# Shaping a minibinder against a DUF4440 protein

The target, a DUF4440 domain-containing protein from Bacteroidota: MTHLYSKLILFVLAVASQINVSAQSKPYTPVSPELYNTILQMDSLLFDAVNTGNVEKESAFFMKDLEFYHDKGGLDNYDRTIEKFKIMASSNTSLRRVLVKESVEVYPVKDYGAIQTGEHRFCQLVNGTLVNCGTFKFMHIWKKTDEGWKISRVISYDH

The starting binder, 63 residues long: DTRKRLFNFLNSEQKEELKKYLREKLGVENADDLTEEELEERFLSLGDDDFEVLKFILFKFWI

The site combined a target helix carrying Glu83, Ile87 and Met88 with strands presenting His70, Leu95 and Phe122. The binder's first helix lay against that helix, while its fourth helix and final residue also reached the strands.

Every structure and outcome here came from a computer prediction, and real binding may differ. Each variant was compared with the parent sequence, the best design up to that point. Replacements always refer to the binder.

## 1. Phe9Gln, Glu13Trp and Ile63Trp

This variant ranked far lower than the parent sequence. Gln9 hydrogen-bonded to target Arg80 but left Lys84, and Trp13 settled against target Lys72. Trp63 traded target Met88 and Leu95 for a largely aromatic pocket, while binder Lys60 lost its backbone bond to target His70. The bulky ring may have displaced its neighbours.

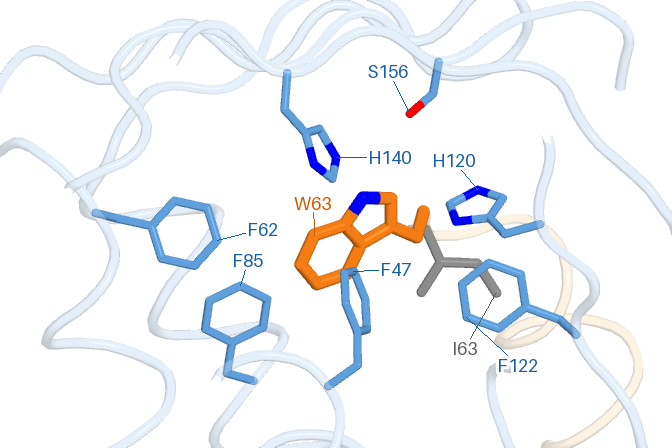
Ile63Trp near target Phe47, Phe85 and His140, with the old side chain gray, the new one orange and target residues blue. Here and below, any dashes link polar atoms that lie close in one sampled model; the text counts only contacts that most of the models share.

## 2. Glu52Ser and Phe61Thr

The pair also ranked far lower. Position 52, in the fourth helix, only grazed the target either way. Phe61 had rested on target Lys72 and bonded through its backbone to His70; Thr61 kept neither interaction, suggesting that the ring helped seat this segment.

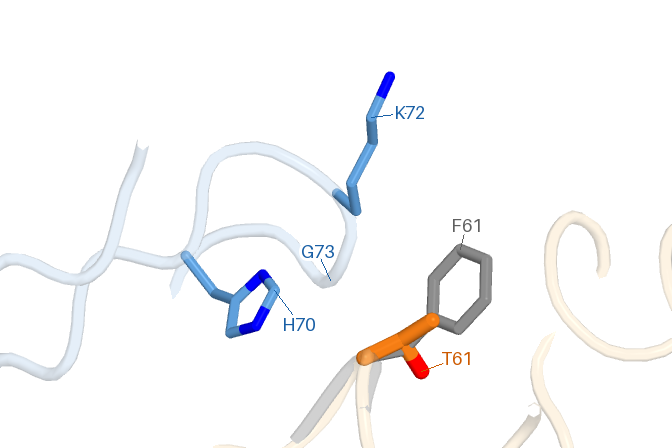
Phe61Thr beside target His70, Lys72 and Gly73.

## 3. Glu13Trp and Ile63Phe

These replacements lowered the rank. Trp13 again met target Lys72, and Phe63 reached Phe47, Val50 and Phe85. As in the first variant, binder Lys60 lost its bond to target His70, so deeper burial perhaps came at the expense of backbone fit.

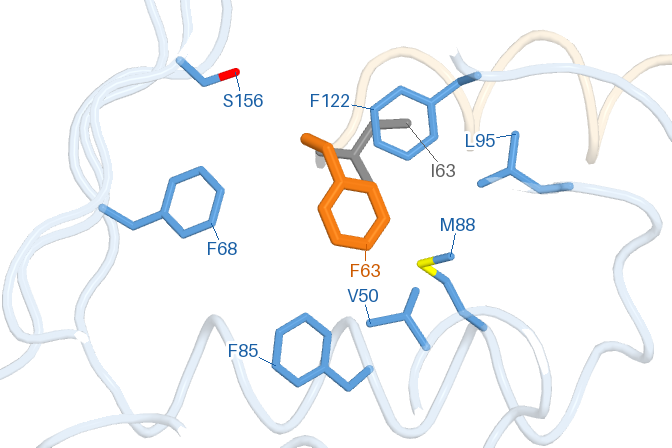
Ile63Phe among target Val50, Phe85 and Phe122.

## 4. Leu6Phe, Lys55Glu and Phe56Tyr

The rank was essentially unchanged, and the parent sequence stayed. Phe6 covered target Ile87 as leucine had. Glu55 gave up a bond to the backbone of target Ser91, while Tyr56 kept its packing and bonded to the backbones of target Phe122 and Asn132. Gains and losses may have cancelled.

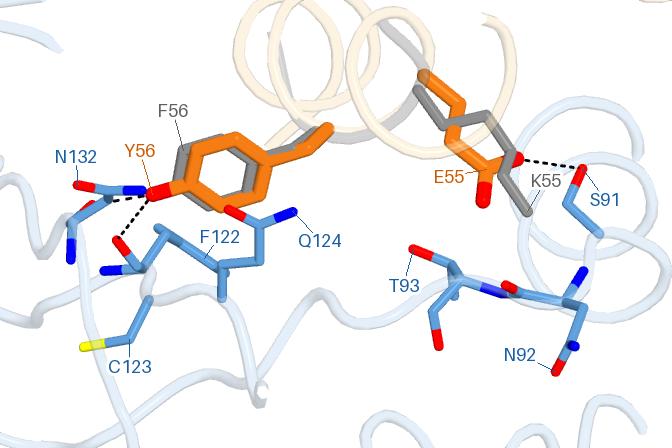
Phe56Tyr and Lys55Glu near target Ser91, Phe122 and Asn132.

## 5. Phe9Tyr, Glu13Asp and Trp62Phe

Together these ranked lower. Tyr9 slipped off target Lys84, Asp13 made no lasting contact, and the smaller Phe62 no longer reached target Ile87. Binder Phe56 also left target Leu95 and Cys123. Thinner hydrophobic coverage was a plausible cause.

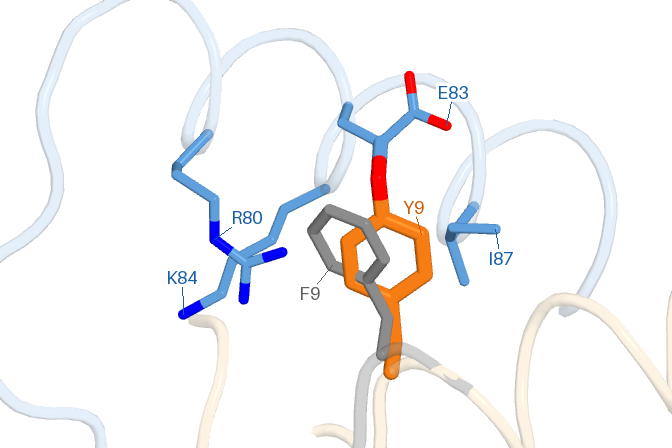
Phe9Tyr against target Arg80, Glu83, Lys84 and Ile87.

## 6. Phe9Tyr, Glu13Leu and Lys60Leu

Again the variant ranked lower. Leu60 added packing on target Leu95 and Phe122, and Leu13 merely brushed Arg80. But Tyr9 covered less of the target helix, binder Leu6 left target Ile87, and binder Arg5 lost its salt bridge to target Glu83. The loosened first helix probably outweighed the gain.

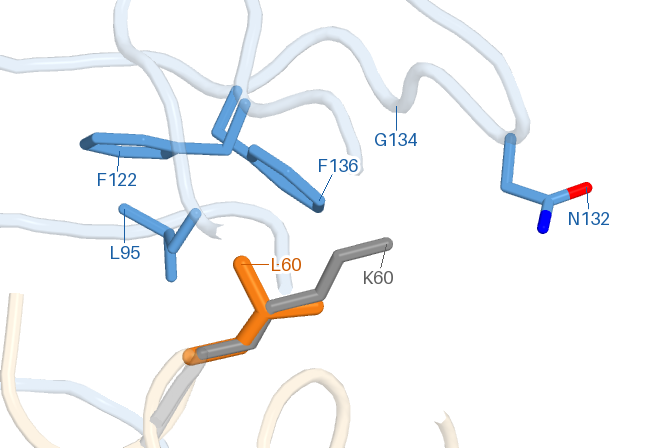
Lys60Leu near target Leu95, Phe122 and Phe136.

## 7. Glu13Phe, Phe59Asn and Ile63Asn

This combination ranked far lower, with no reliable placement on the target. Phe59 and Ile63 had both packed against target Met88, whereas Glu13 had been peripheral. Polar amides were likely poor substitutes on that greasy surface.

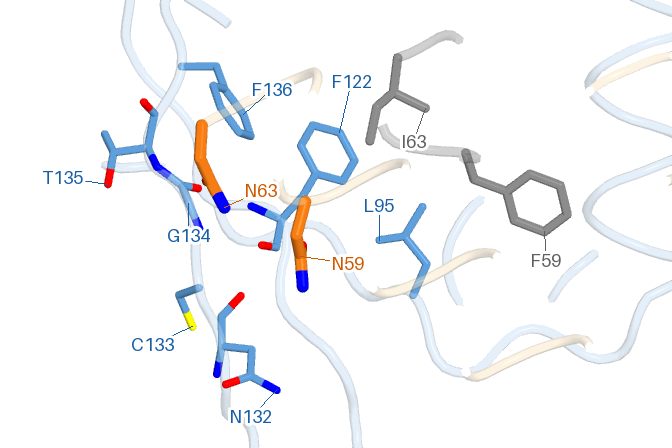
Ile63Asn and Phe59Asn, with the variant overlaid on the parent's pose, near target Leu95, Phe122 and Phe136.

## 8. Arg5His, Phe56Met and Phe61Ile

The rank fell far below the parent's. His5 lost the salt bridge to target Glu83, Met56 left Cys123 and Asn132, and Ile61 came off Lys72. Each replacement removed something, so none could be blamed alone.

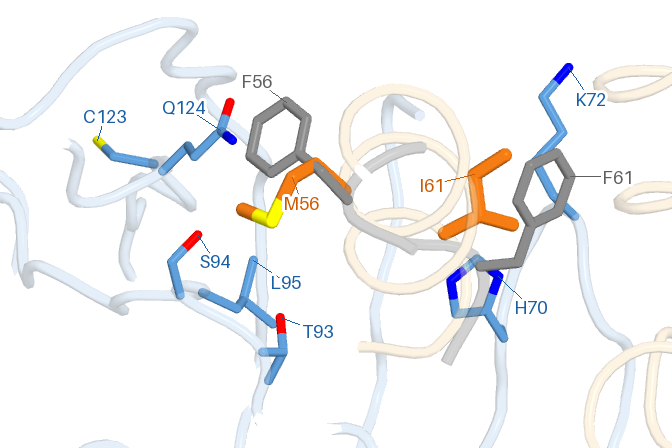
Phe56Met and Phe61Ile near target His70, Lys72, Leu95 and Gln124.

## 9. Glu13Asp and Glu52Lys

This variant ranked about level with the parent sequence, which was retained. Both positions had only skimmed the target, which may explain why even a charge reversal was tolerated. Binder Phe59 lost contact with target Ser91 and Thr93 at no evident cost.

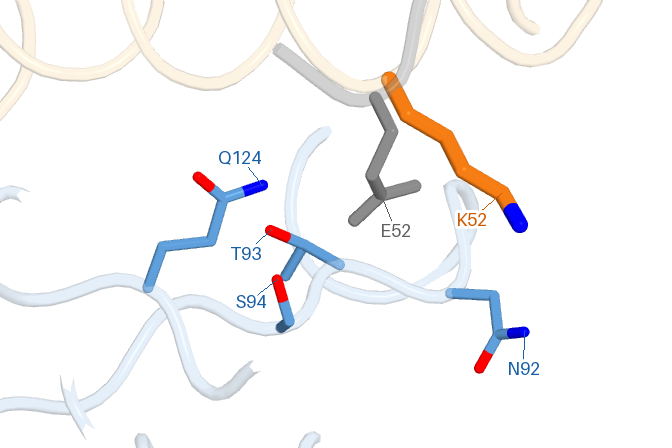
Glu52Lys near target Ser94 and Gln124.

## 10. Phe9Asp and Lys55Arg

The variant ranked far lower and found no dependable pose. Arg55 preserved a positive charge, but Asp9 put a short acid where a ring had covered target Ile87, close to the acidic Glu83. That made Asp9 the likelier culprit.

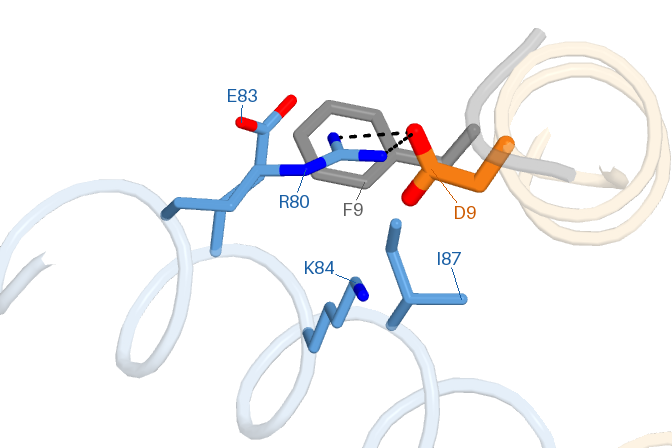
Phe9Asp facing target Arg80, Glu83, Lys84 and Ile87.

## 11. Leu6Lys and Phe59Trp

A far lower rank followed, again without a convincing complex. Lys6 put a charge where leucine had touched target Ile87, and Trp59 may have been too large for the space beside target Met88.

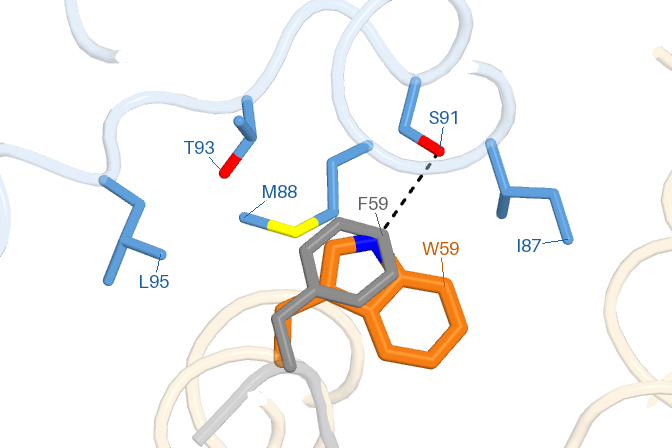
Phe59Trp near target Ile87, Met88 and Leu95.

## 12. Glu52Ser and Ile63Glu

These replacements ranked far lower. Ser52 remained marginal. Glu63 kept the backbone bond to target Ser156 but lost Met88 and Leu95, and sat near the target's Glu58. Like charges meeting in a hydrophobic pocket probably hurt.

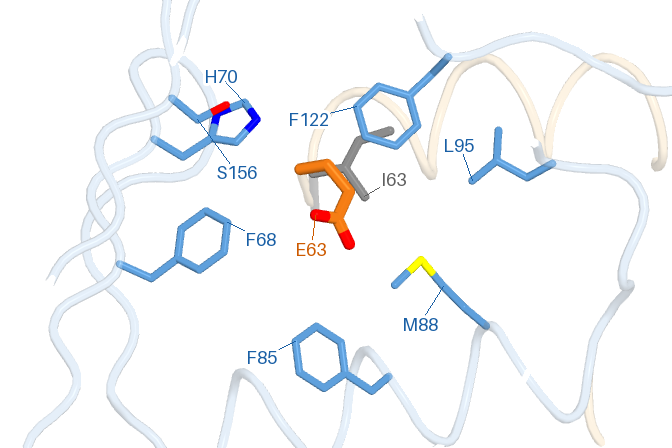
Ile63Glu among target Met88, Leu95, Phe122 and Ser156.

## 13. Arg5Ile, Leu6Gln and Val53Ala

The trio ranked far lower. Ile5 and Gln6 both touched target Ile87, and Gln6 added a hydrogen bond to Ser91; position 53 stayed off the interface. The clearest loss was the salt bridge to target Glu83.

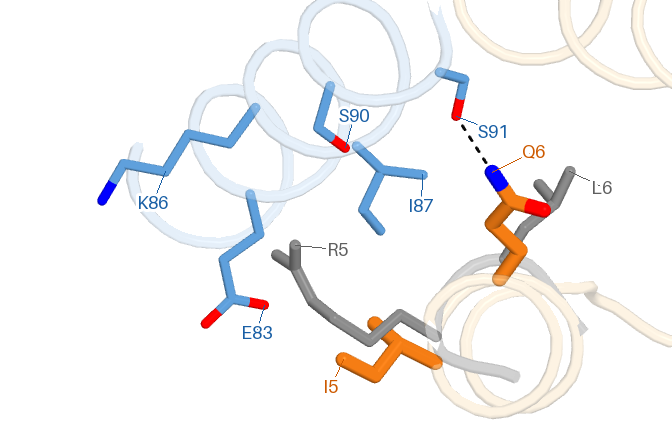
Arg5Ile and Leu6Gln near target Glu83, Ile87 and Ser91.

## 14. Phe9Tyr and Phe59Ile

This variant ranked higher and became the parent sequence. Tyr9 kept all of phenylalanine's partners. Ile59 held target Met88 and exchanged Ser91 and Thr93 for the hydrophobic Leu95, while binder Lys55 moved onto target Met88. Since Tyr9 had appeared in lower-ranked variants, a better fit at 59 was the tempting explanation, though it was never tested alone.

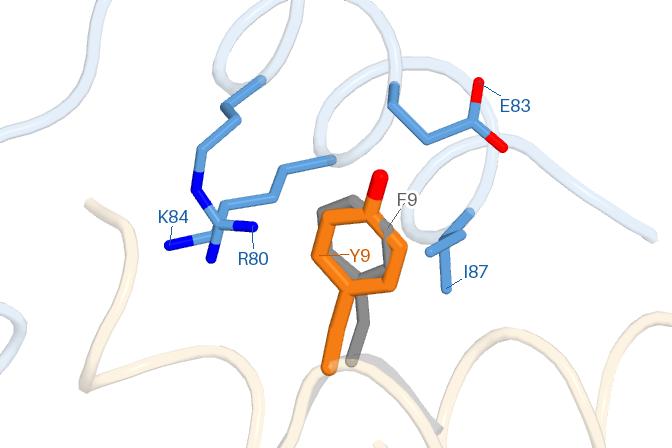
Phe9Tyr along target Arg80, Glu83, Lys84 and Ile87.

## 15. Arg5Gln, Phe61Glu and Trp62Arg

Against the new parent, this ranked far lower, and its position was uncertain. It removed the charge that paired with target Glu83 and the rings that had covered target Lys72, Ile87 and Met88. Any of those losses could have mattered.

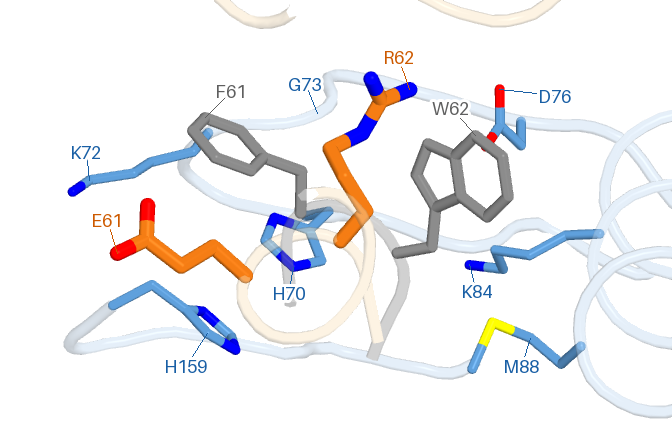
Trp62Arg and Phe61Glu near target His70, Lys72, Lys84 and Met88.

## 16. Ile59Leu and Ile63Trp

The rank dropped far lower here too. Leu59 only grazed target Met88 and Leu95, where isoleucine had packed. Trp63 entered the aromatic pocket but gave up backbone bonds to target His70 and His159. Shape seemed to count for more than hydrophobic bulk.

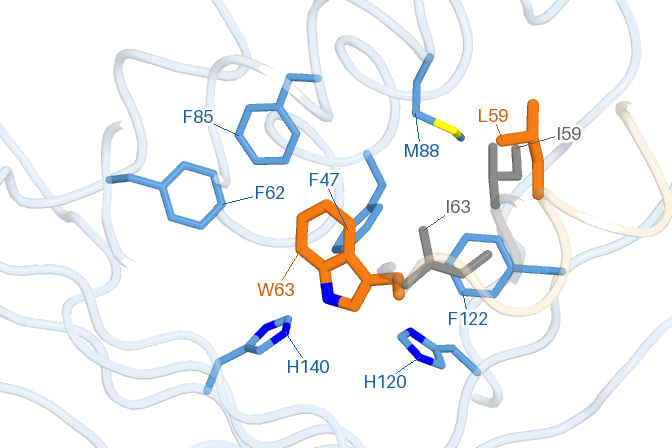
Ile63Trp and Ile59Leu near target Phe47, Phe85, Met88 and His140.

## 17. Arg5Lys and Ile63Trp

This pair ranked far lower. Lys5, although positive, did not reproduce the salt bridge to target Glu83. Trp63 left target Leu95 but this time kept its backbone bonds, so lost hydrogen bonds could not explain every setback involving a ring at 63.

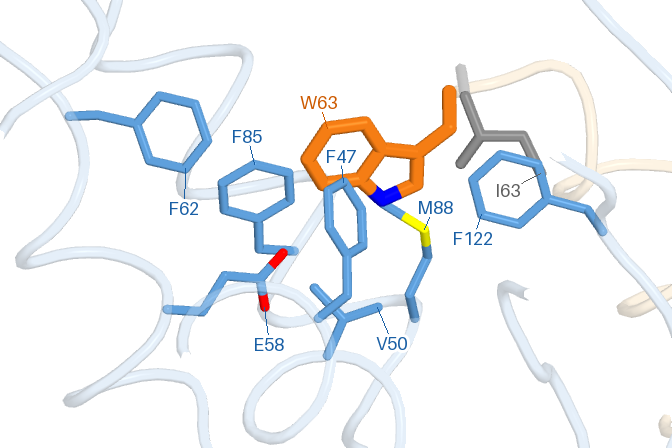
Ile63Trp among target Phe47, Phe85, Met88 and Phe122.

## 18. Arg5His and Phe61Ser

Far lower was again the outcome. His5 reduced the salt bridge with target Glu83 to a hydrogen bond, and Ser61 still touched His70 and Lys72. These modest contact changes did not fully explain the fall, though serine offered much less surface than a ring.

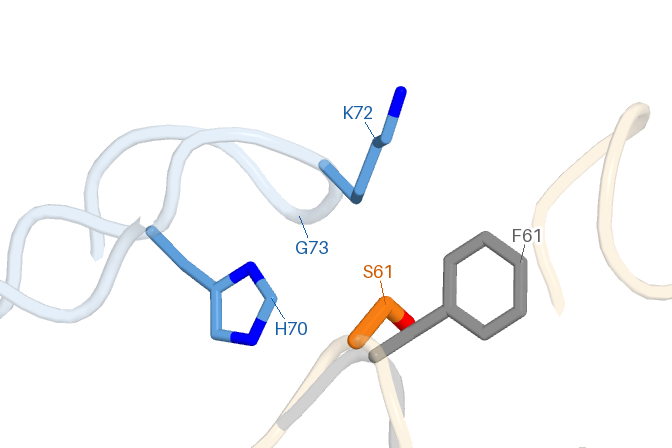
Phe61Ser beside target His70, Lys72 and Gly73.

## 19. Thr2Gly, Lys55Tyr and Phe61Trp

This variant ranked higher and replaced the parent sequence. Gly2 bonded through its backbone to target Ser91. Tyr55 kept the bond to the backbone of target Met88 and extended its packing to Ser91 and Asn92, while Trp61 preserved the contacts with His70 and Lys72. Binder Phe51 and Glu52 also engaged target Ser91, Asn92 and Ser94. Broader coverage there may have helped, but no replacement was isolated.

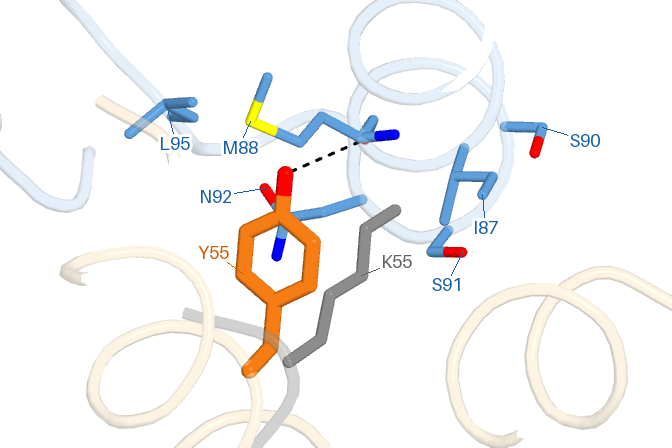
Lys55Tyr near target Met88, Ser91 and Asn92.

## What the target wanted

The best design carried Thr2Gly, Phe9Tyr, Lys55Tyr, Phe59Ile and Phe61Trp. It ranked far higher than the start, with a confidently predicted interface.

Its sequence: DGRKRLFNYLNSEQKEELKKYLREKLGVENADDLTEEELEERFLSLGDDDFEVLYFILIKWWI

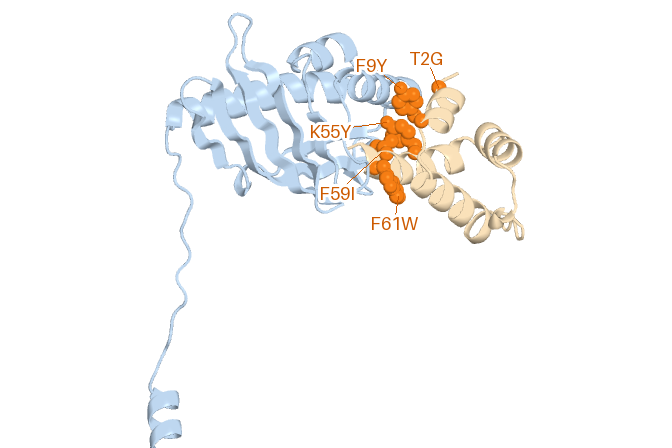
The final complex, with the target pale blue, the binder pale orange and the side chains that differ from the start as orange spheres.

Because replacements came in groups, these preferences were inferences. On the binder's first helix, the predictions favored Arg5 paired with target Glu83, a hydrophobic residue at 6, and an aromatic ring at 9 over target Ile87.

On the fourth helix, they favored Tyr55, Ile59 and Trp62 around target Met88, with rings at 56 and 61 against target Leu95 and Lys72. Backbone bonds from positions 60 and 61 to target His70, and from 63 to target Ser156, completed the interface.

Above all, the predictions favored keeping Arg5 and the compact Ile63. They argued against small or charged residues at 9 and 61, and against aromatic or polar side chains at 63, however many new contacts a larger ring offered.